# Minibinder variants against mannose-6-phosphate isomerase type II

The target is mannose-6-phosphate isomerase type II from Nitrososphaerota, possibly a single domain of it.

Target sequence: MQPSQISLTYWSVVQQCTSLNTFKNFGLGKVASVTTTIKEEKRPWGRFERFTLNEQCTVKLVYVDGDKRLSLQYHNNHSEFWKVVKGPVKVQVGRSKETLETKSLQTGDTITIPRKAIHRLIGAGTDAIILEISTGEFDESDIVRLEDDYKR

Starting binder: MDYEEALRKAKRLREIAAILLDTVREELNNGKELSDVVLKSVLRLAKRIASEVDVDPEMEELMKELEERLS

Here is the predicted structure of the unmutated complex.
């Protein structure tokens, strides 16, 4: 009796608060004034969402299909920090194609990709999500692709 | 932007802010060093999101904690 009474009261309050939060500012509210953009771009290996571009950093979430991999590439003018939001995922990283190492990363793992380091994200059987924070000037012309499965 | 689209975007932005703030906290707690530019830029984005959409009180407390640790 007592647990069910407490549970019902708790859920009633949560349910009411959720409804009020959904409609808490009748007419105009913070939701109506949202200016932060989310730029989604689909790719053959998955997609990314970009939340900033060259505002000191470029911030993306990168979605990698479990059976796909990104191009093997490097950048001359920016570096990257990766955190695995949802793993597993594999990464290749190295100073040259001949010295590439493959690392298996799990949820919560991080890695920094220095400027000019050759790198690639590789799906590891299930869909993965990577937080990418890059510094320096991102420019599509600064990408040098060494291998690309998709010939885009 | 219609109301339903604005709600979906707000929910997504809250999720992103949470991911960003947890990332910075975990890196600082684990003694790892993100550059000052990265830390401040991430916190700036999270604060911009919080100024535009409602975030829960736990998120606001985390932003305050991180500002103090970075100062």
């Amino acid at each position: 009796m007592q647990p069910s009474q407490i549970s019902l009261t708790y859920w009633s309050v949560v349910q009411q608060c959720t409804s009020l939060n959904t409609f808490k500012n009748f007419g105009l509210g913070k939701v109506a004034s949202v200016t932060t953009t989310i730029k989604e771009e689909k790719r053959p290996w998955g997609r990314f969402e970009r939340f900033t571009l060259n505002e000191q950093c470029t911030v993306k979430l990168v979605y990698v299909d479990g059976d796909k991999r990104l191009s093997l590439q490097y950048h001359n003018n920016h570096s990257e920090f990766w955190k695995v939001v949802k793993g597993p995922v594999k990464v290749q990283v190295g100073r040259s194609k001949e010295t590439l190492e493959t690392k298996s990363l799990q949820t919560g793992d991080t890695i920094t990709i220095p400027r000019k380091a050759i790198h690639r994200l590789i799906g590891a059987g299930t869909d993965a999500i990577i937080l990418e924070i890059s510094t320096g000037e991102f420019d599509e012309s600064d990408i040098v692709r060494l291998e690309d499965d998709y010939k885009r | 932007m219609d109301y339903e689209e604005a709600l979906r975007k707000a929910k997504r932005l809250r999720e992103i802010a949470a991911i960003l703030l947890d990332t910075v906290r975990e890196e600082l707690n684990n003694g790892k060093e993100l550059s000052d530019v990265v830390l401040k830029s991430v916190l700036r984005l999270a604060k911009r999101i919080a100024s535009e959409v409602d975030v829960d009180p736990e998120m606001e407390e985390l932003m305050k904690e991180l500002e103090e640790r970075l100062s």

All structures and binding effects here are model predictions, and experiments might show something different.

## E27Q + S41G

Computed binding goes up, and this variant becomes the current lead. In the binder's first helix, Q27 keeps the contact that E27 made with target F81, without the charge. In the second helix, S41 rested against target C57, whereas G41 only grazes E55, Q56 and C57. Binder L20 and V37 gain contacts with target I133 and T135, so removing the serine side chain may let the helices settle closer, though either mutation could be responsible.

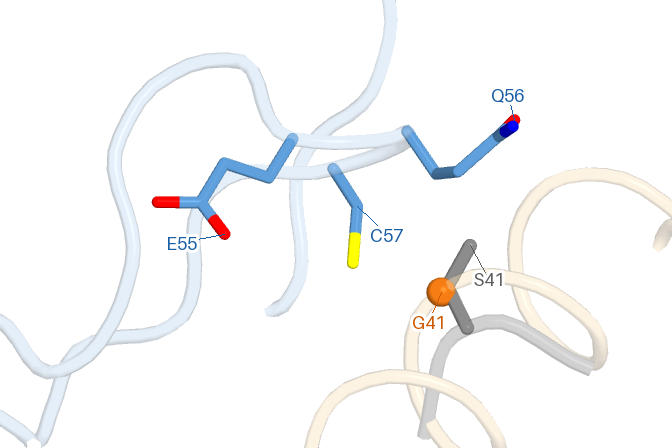
S41G beside target E55, Q56 and C57, with the old side chain gray, the new one orange and target residues blue. Dashes in these pictures mark polar contacts in a single prediction; a bond that most other predictions lack is treated as absent in the text.

## A6S + E52Y

This pair is predicted to bind worse and is dropped. Binder S6 touches target V31 just as alanine did. The larger change is in the second helix, where E52 hydrogen-bonds to target T35 and T36, including their backbone. Tyrosine lies against target K30 and V34 instead, and the binder shifts. Losing the carboxylate's hydrogen bonds is the likelier cause.

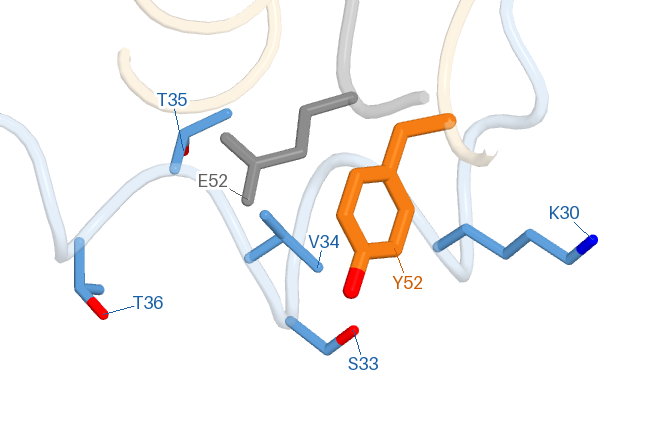
E52Y with target K30, V34, T35 and T36.

## L7F + E52K

The variant comes out far behind in the prediction. Binder F7 loses the leucine's contact with target L28, and K52 retains only a contact with target V34. Lysine cannot accept hydrogen bonds from the threonine stretch as glutamate does, which plausibly adds to the lost hydrophobic contact. The lead is unchanged.

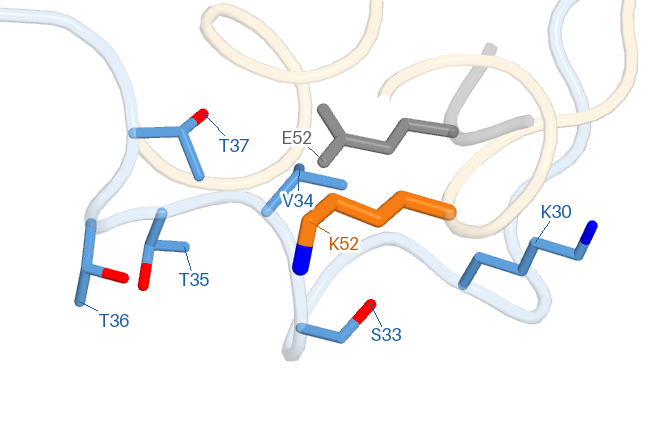
E52K near target V34, T35 and T36.

## L34F + L45S

A much weaker binder is expected, so neither mutation is kept. In the loop between the binder's helices, F34 still meets target F81 and also reaches I133. In the second helix, L45 covered target T52 and V59, while serine is small and polar and hardly reaches the surface. Uncovering that patch may be costly, although the bulkier loop residue could also drive the accompanying shift.

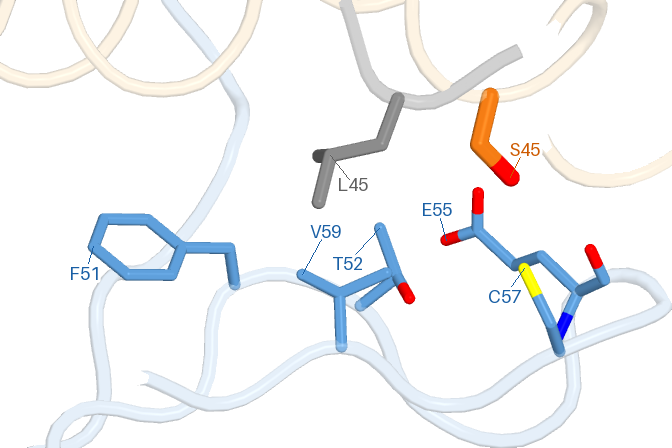
L45S with target F51, T52, E55, C57 and V59.

## K9E + L34R

Computed binding stays about level, and the lead stands. In the first helix, binder K9 touched target V34 and hydrogen-bonded to the T36 backbone; E9 touches V31 and bonds to T35. Binder R34 gives up the contact with target F81. New contacts from binder L13, V37 and V38 in the shifted pose may offset that loss.

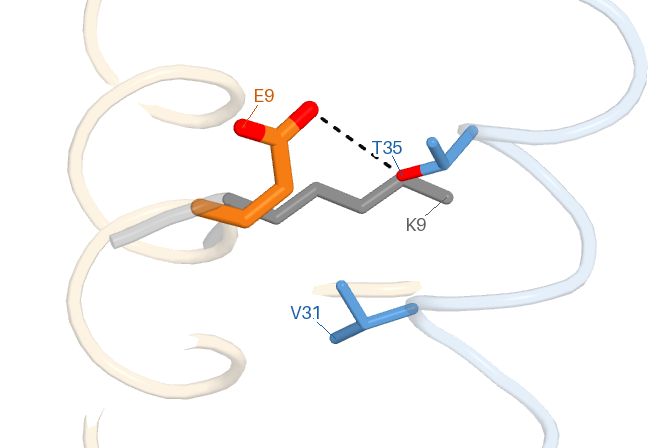
K9E near target V31 and T35, with the old binder laid onto the new pose.

## Q27E + V37E

The prediction hardly moves, and the pair is not adopted. Binder E27 keeps target F81 and adds T110, while E37 touches target T135 as valine did. Both sites appear to accept an acid, perhaps because glutamate's methylene groups can supply the contact.

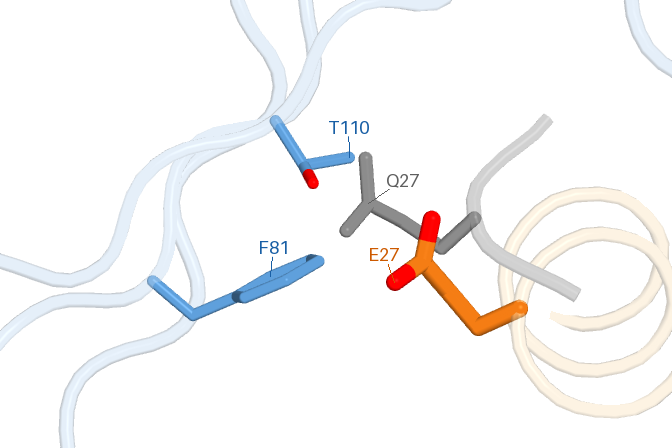
Q27E beside target F81 and T110.

## V24I + V38A

These mutations are predicted to strengthen binding, and the variant becomes the current lead. Binder position 24 has no stable target contact with either side chain. V38 sat against target I133, whereas A38 only brushes Q56, C57 and T135. The binder repositions, bringing its Y3 to target L28, L13 to V34, and E33 into a hydrogen bond with T112. A smaller side chain on the second helix may permit this fit, but I24 could also contribute from within the binder.

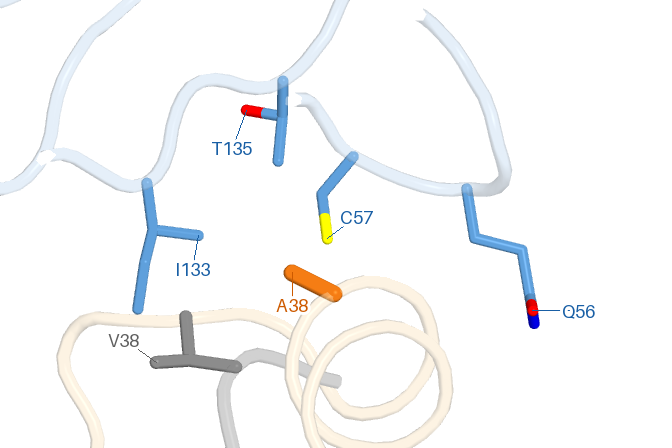
V38A among target Q56, C57, I133 and T135.

## K9M + R12H

Predicted binding is essentially unchanged, so the lead is retained. Binder K9 has no steady partner in the lead, and methionine finds target V31. R12 forms a salt bridge with target E49 and a hydrogen bond to Y63, but lies near the like-charged R47. H12 keeps a hydrogen bond to E49 and sheds both the Y63 bond and the repulsion, so gains and losses may cancel.

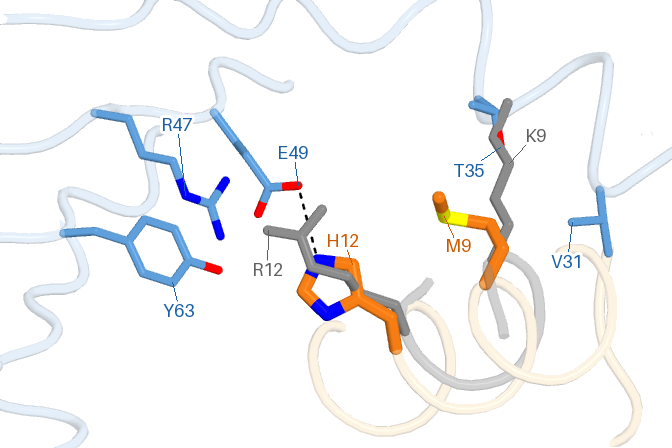
R12H and K9M with target V31, T35, R47, E49 and Y63.

## R25H + Q27K

Computed binding goes down, and the pair is discarded. Binder R25 only skims target P3, S4 and S7, and histidine loses even that. K27 keeps target F81 and adds a hydrogen bond to T110. The local contacts do not explain the decline well, though the shifted binder does lose its Y3 and L13 contacts with target L28 and V34.

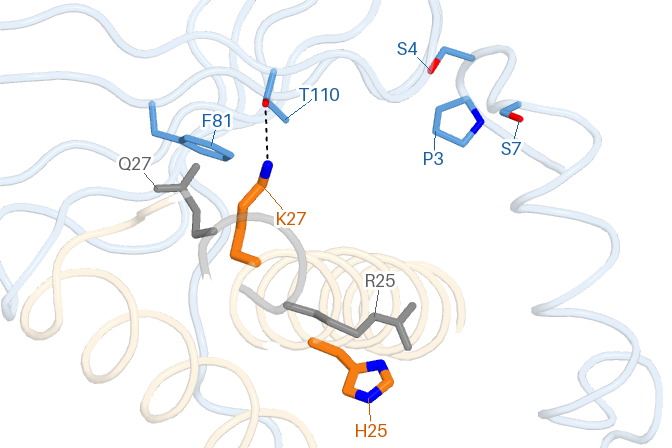
Q27K and R25H with target P3, S4, S7, F81 and T110.

## I16V + D56P

This variant ties roughly with the lead in the prediction and does not replace it. In the first helix, binder I16 spans target F51 and L61, while the shorter valine reaches only F51. In a binder loop, D56 touched target W11, and proline just grazes F26. Neither lost contact appears essential.

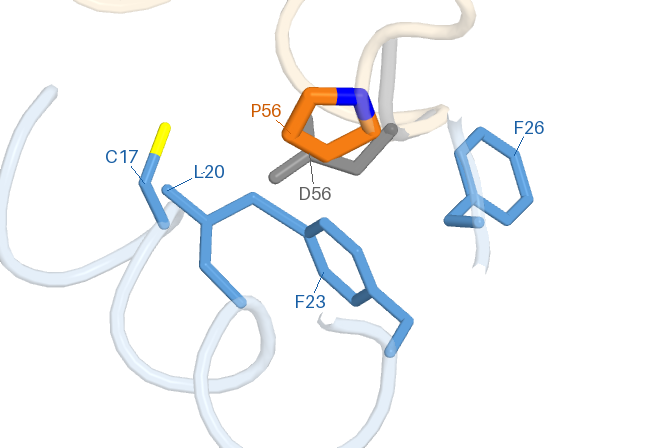
D56P near target L20, F23 and F26, with the old binder laid onto the new pose.

## A10N + E52D

There is little change in computed binding, and the lead stays. Binder N10 meets target V31 more loosely than alanine did. D52, although shorter than glutamate, preserves the hydrogen bonds to target T35 and T36. Set beside the tyrosine and lysine variants, this suggests that the carboxylate matters more than side-chain length.

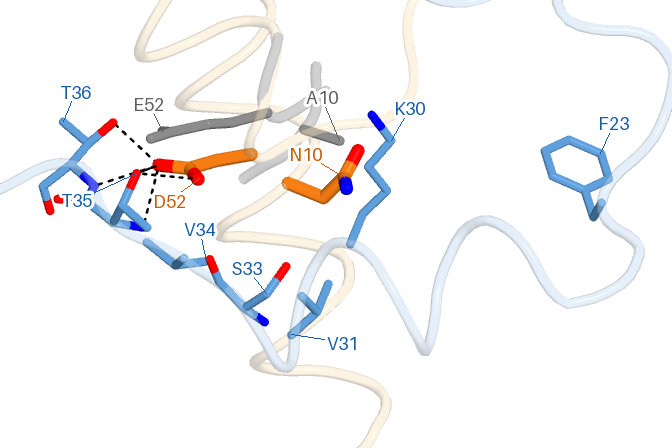
E52D and A10N with target K30, V31, V34, T35 and T36.

## L34D + R44Q

The variant is expected to be a weaker binder and is set aside. Binder L34 now lies against both target F81 and I133, and aspartate touches neither. Neighboring binder E33 also loses its bond to target T112. Q44 gives up only the arginine's faint contacts with target E55 and Q56. An acid probably suits the hydrophobic patch poorly, although the earlier arginine variant shows that losing this leucine is not always costly.

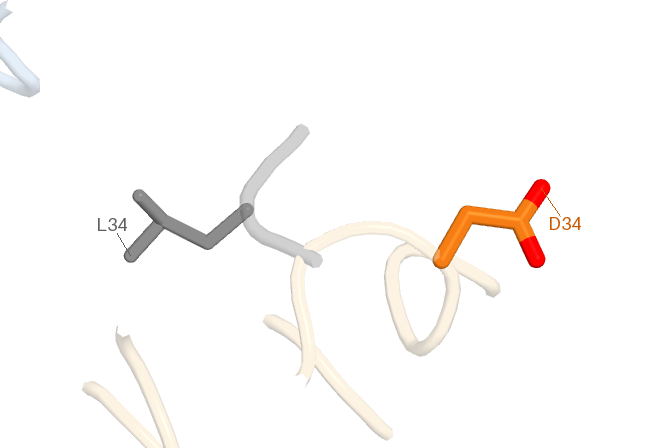
L34D with the old binder laid onto the new pose and no target residue close enough to draw.

## R14D + R25F

Binding is predicted to weaken, leaving the lead in place. In the first helix, binder position 14 trades a marginal contact with target W11 for marginal ones with N21 and F26, and F25 gains target I6. These contacts offer no clear explanation. Both variants that replace R25 fall behind, but each carries a second mutation.

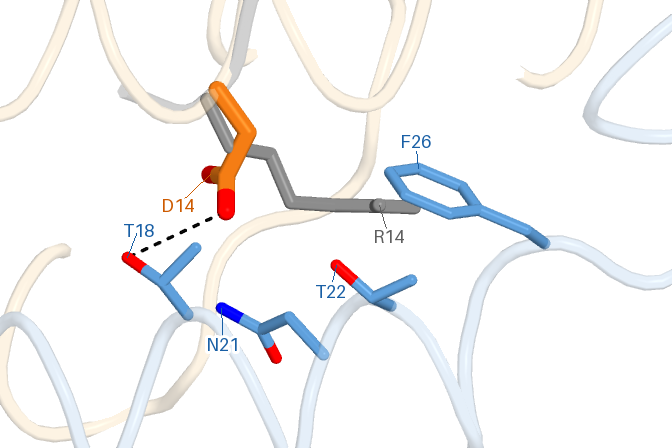
R14D near target N21 and F26, with the old binder laid onto the new pose.

## L7Q + D54Y

The prediction is about the same as for the lead, which is kept. Binder L7 has no stable contact in this lead, and glutamine merely brushes target F23. Y54 loses the aspartate's salt bridge to target K30 and its hydrogen bond to the G27 backbone. These loop interactions may be worth little, as is common for solvent-exposed polar pairs.

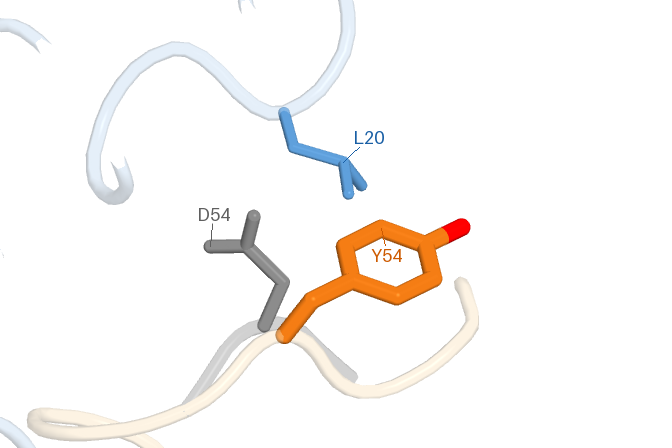
D54Y and target L20, with the old binder laid onto the new pose.

## K11A + L13R + E26D + L34D

Computed binding drops sharply, and all four are rejected. Binder position 11 moves from target Q15 to F23. R13 exchanges the leucine's hydrophobic contact with target V34 for a hydrogen bond to the T36 backbone. D26, one carbon shorter than glutamate, loses the salt bridge to target K83, and D34 leaves I133 and scarcely reaches F81. Several anchors disappear together, so no single mutation can be blamed.

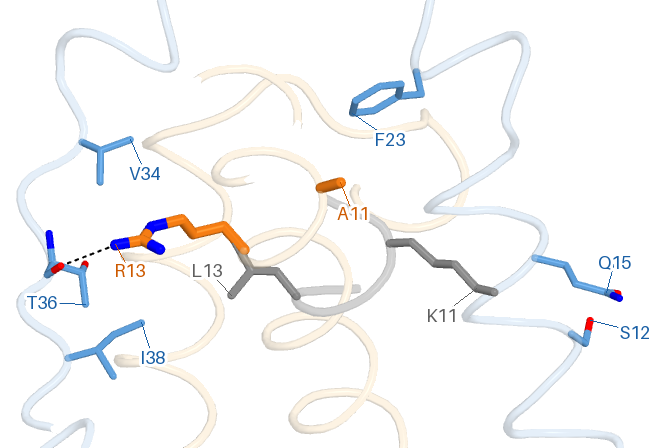
L13R and K11A with target Q15, F23, V34 and T36.

## K9M + D22N + G31P + V37E

This variant comes out ahead in the prediction and becomes the current lead. Binder M9 gains target V31, N22 gives up the aspartate's salt bridge to target K83, and E37 touches target Q56 as valine did. P31 has no stable target contact but may stiffen the binder's loop. In the shifted pose, binder L7 reaches target L20 and E33 bonds to T110, while E52 loses a bond to T35. K9M and V37E each appeared earlier in neutral pairs, which hints at D22N, G31P or the combination as the source of the gain.

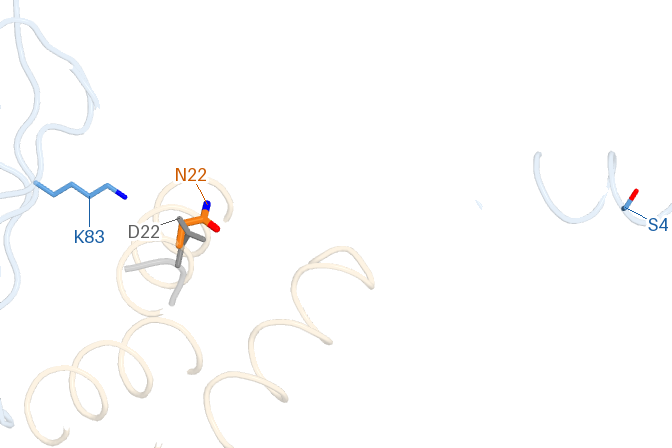
D22N with target S4 and K83.

## Y3W + L34W

The pair is predicted to bind far worse and is not carried forward. Binder W3 loses the tyrosine's contact with target L20. W34 still meets target F81 and I133, but the binder moves, taking its L20 off target L131 and its T23 off F81. As with phenylalanine, a large ring at 34 may crowd the interface, though neither is tested alone.

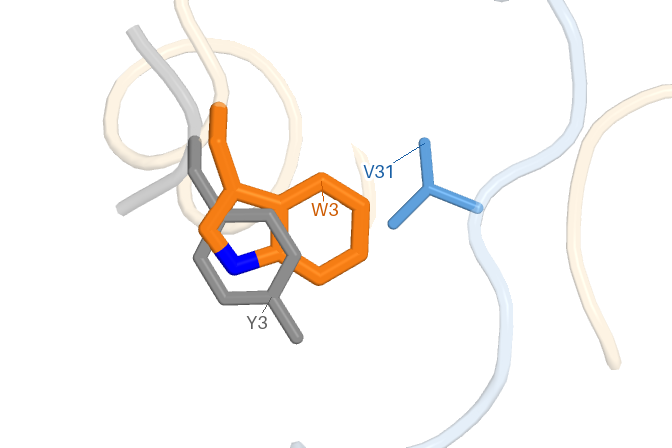
Y3W and target V31, with the old binder laid onto the new pose.

## I16V + E33D

Computed binding holds roughly steady, and the lead remains. Binder V16 again keeps target F51 and loses L61. D33 still touches target F81 but no longer hydrogen-bonds to T110 and T112, presumably because it is too short. Those bonds seem dispensable here.

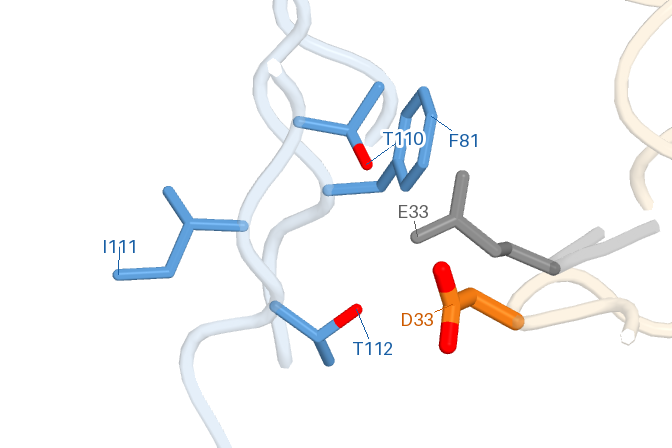
E33D with target F81, T110 and T112.

## Y3D + L20Y

The prediction puts this variant behind the lead, so it is dropped. Binder D3 loses target L20. Binder Y20 keeps target L131 and adds F51 and V59, yet the pose shifts, and binder L7 and T23 lose target L20 and F81. The tyrosine may be too bulky for this site, so that its extra contacts displace others; the acid at 3 may also contribute.

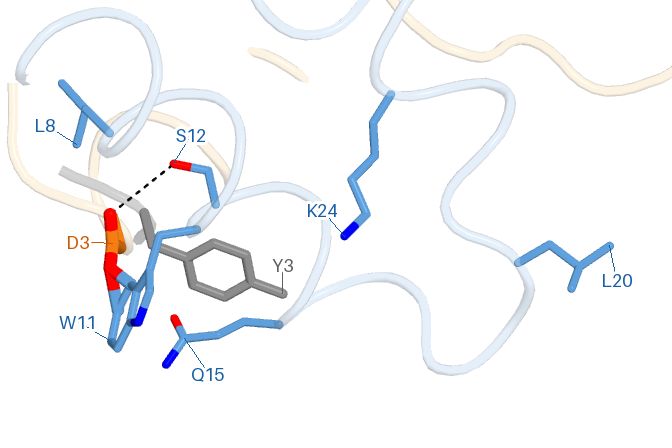
Y3D with target W11, Q15, L20 and K24.

## Final design

The best design overall carries K9M + D22N + V24I + E27Q + G31P + V37E + V38A + S41G. It is predicted to bind far better than the starting binder, with a confidently modelled interface.

Final binder: MDYEEALRMAKRLREIAAILLNTIREQLNNPKELSDEALKGVLRLAKRIASEVDVDPEMEELMKELEERLS

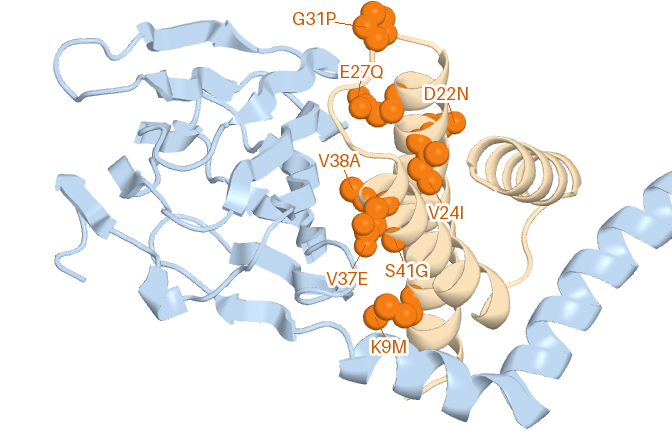
The final complex, with the target pale blue, the binder pale orange and side chains that differ from the start as orange spheres.

## What the predictions favor

The predictions favor medium-sized aliphatic side chains against the target's strands: binder I16 on F51 and L61 (valine is tolerated), L20 on L131, L34 on F81 and I133, V42 on I133, and L45 on F51, T52 and V59. Binder Y3, L7, M9 and L13 add hydrophobic contacts with target helix residues L20, V31 and V34. Small residues at binder 38 and 41 accompany gains.

Around this core, binder R12, E26 and R48 pair with target E49, K83 and E55, and binder T23 hydrogen-bonds to K83. An acid is favored at binder 52, although its threonine hydrogen bonds are not evident in the final model.

Changes to avoid at binder positions are aromatic rings at 20 and 34, aspartate at 34, serine at 45, tyrosine or lysine at 52, and replacement of Y3 or R25. Each was made alongside other mutations, so these remain inferences about predicted binding.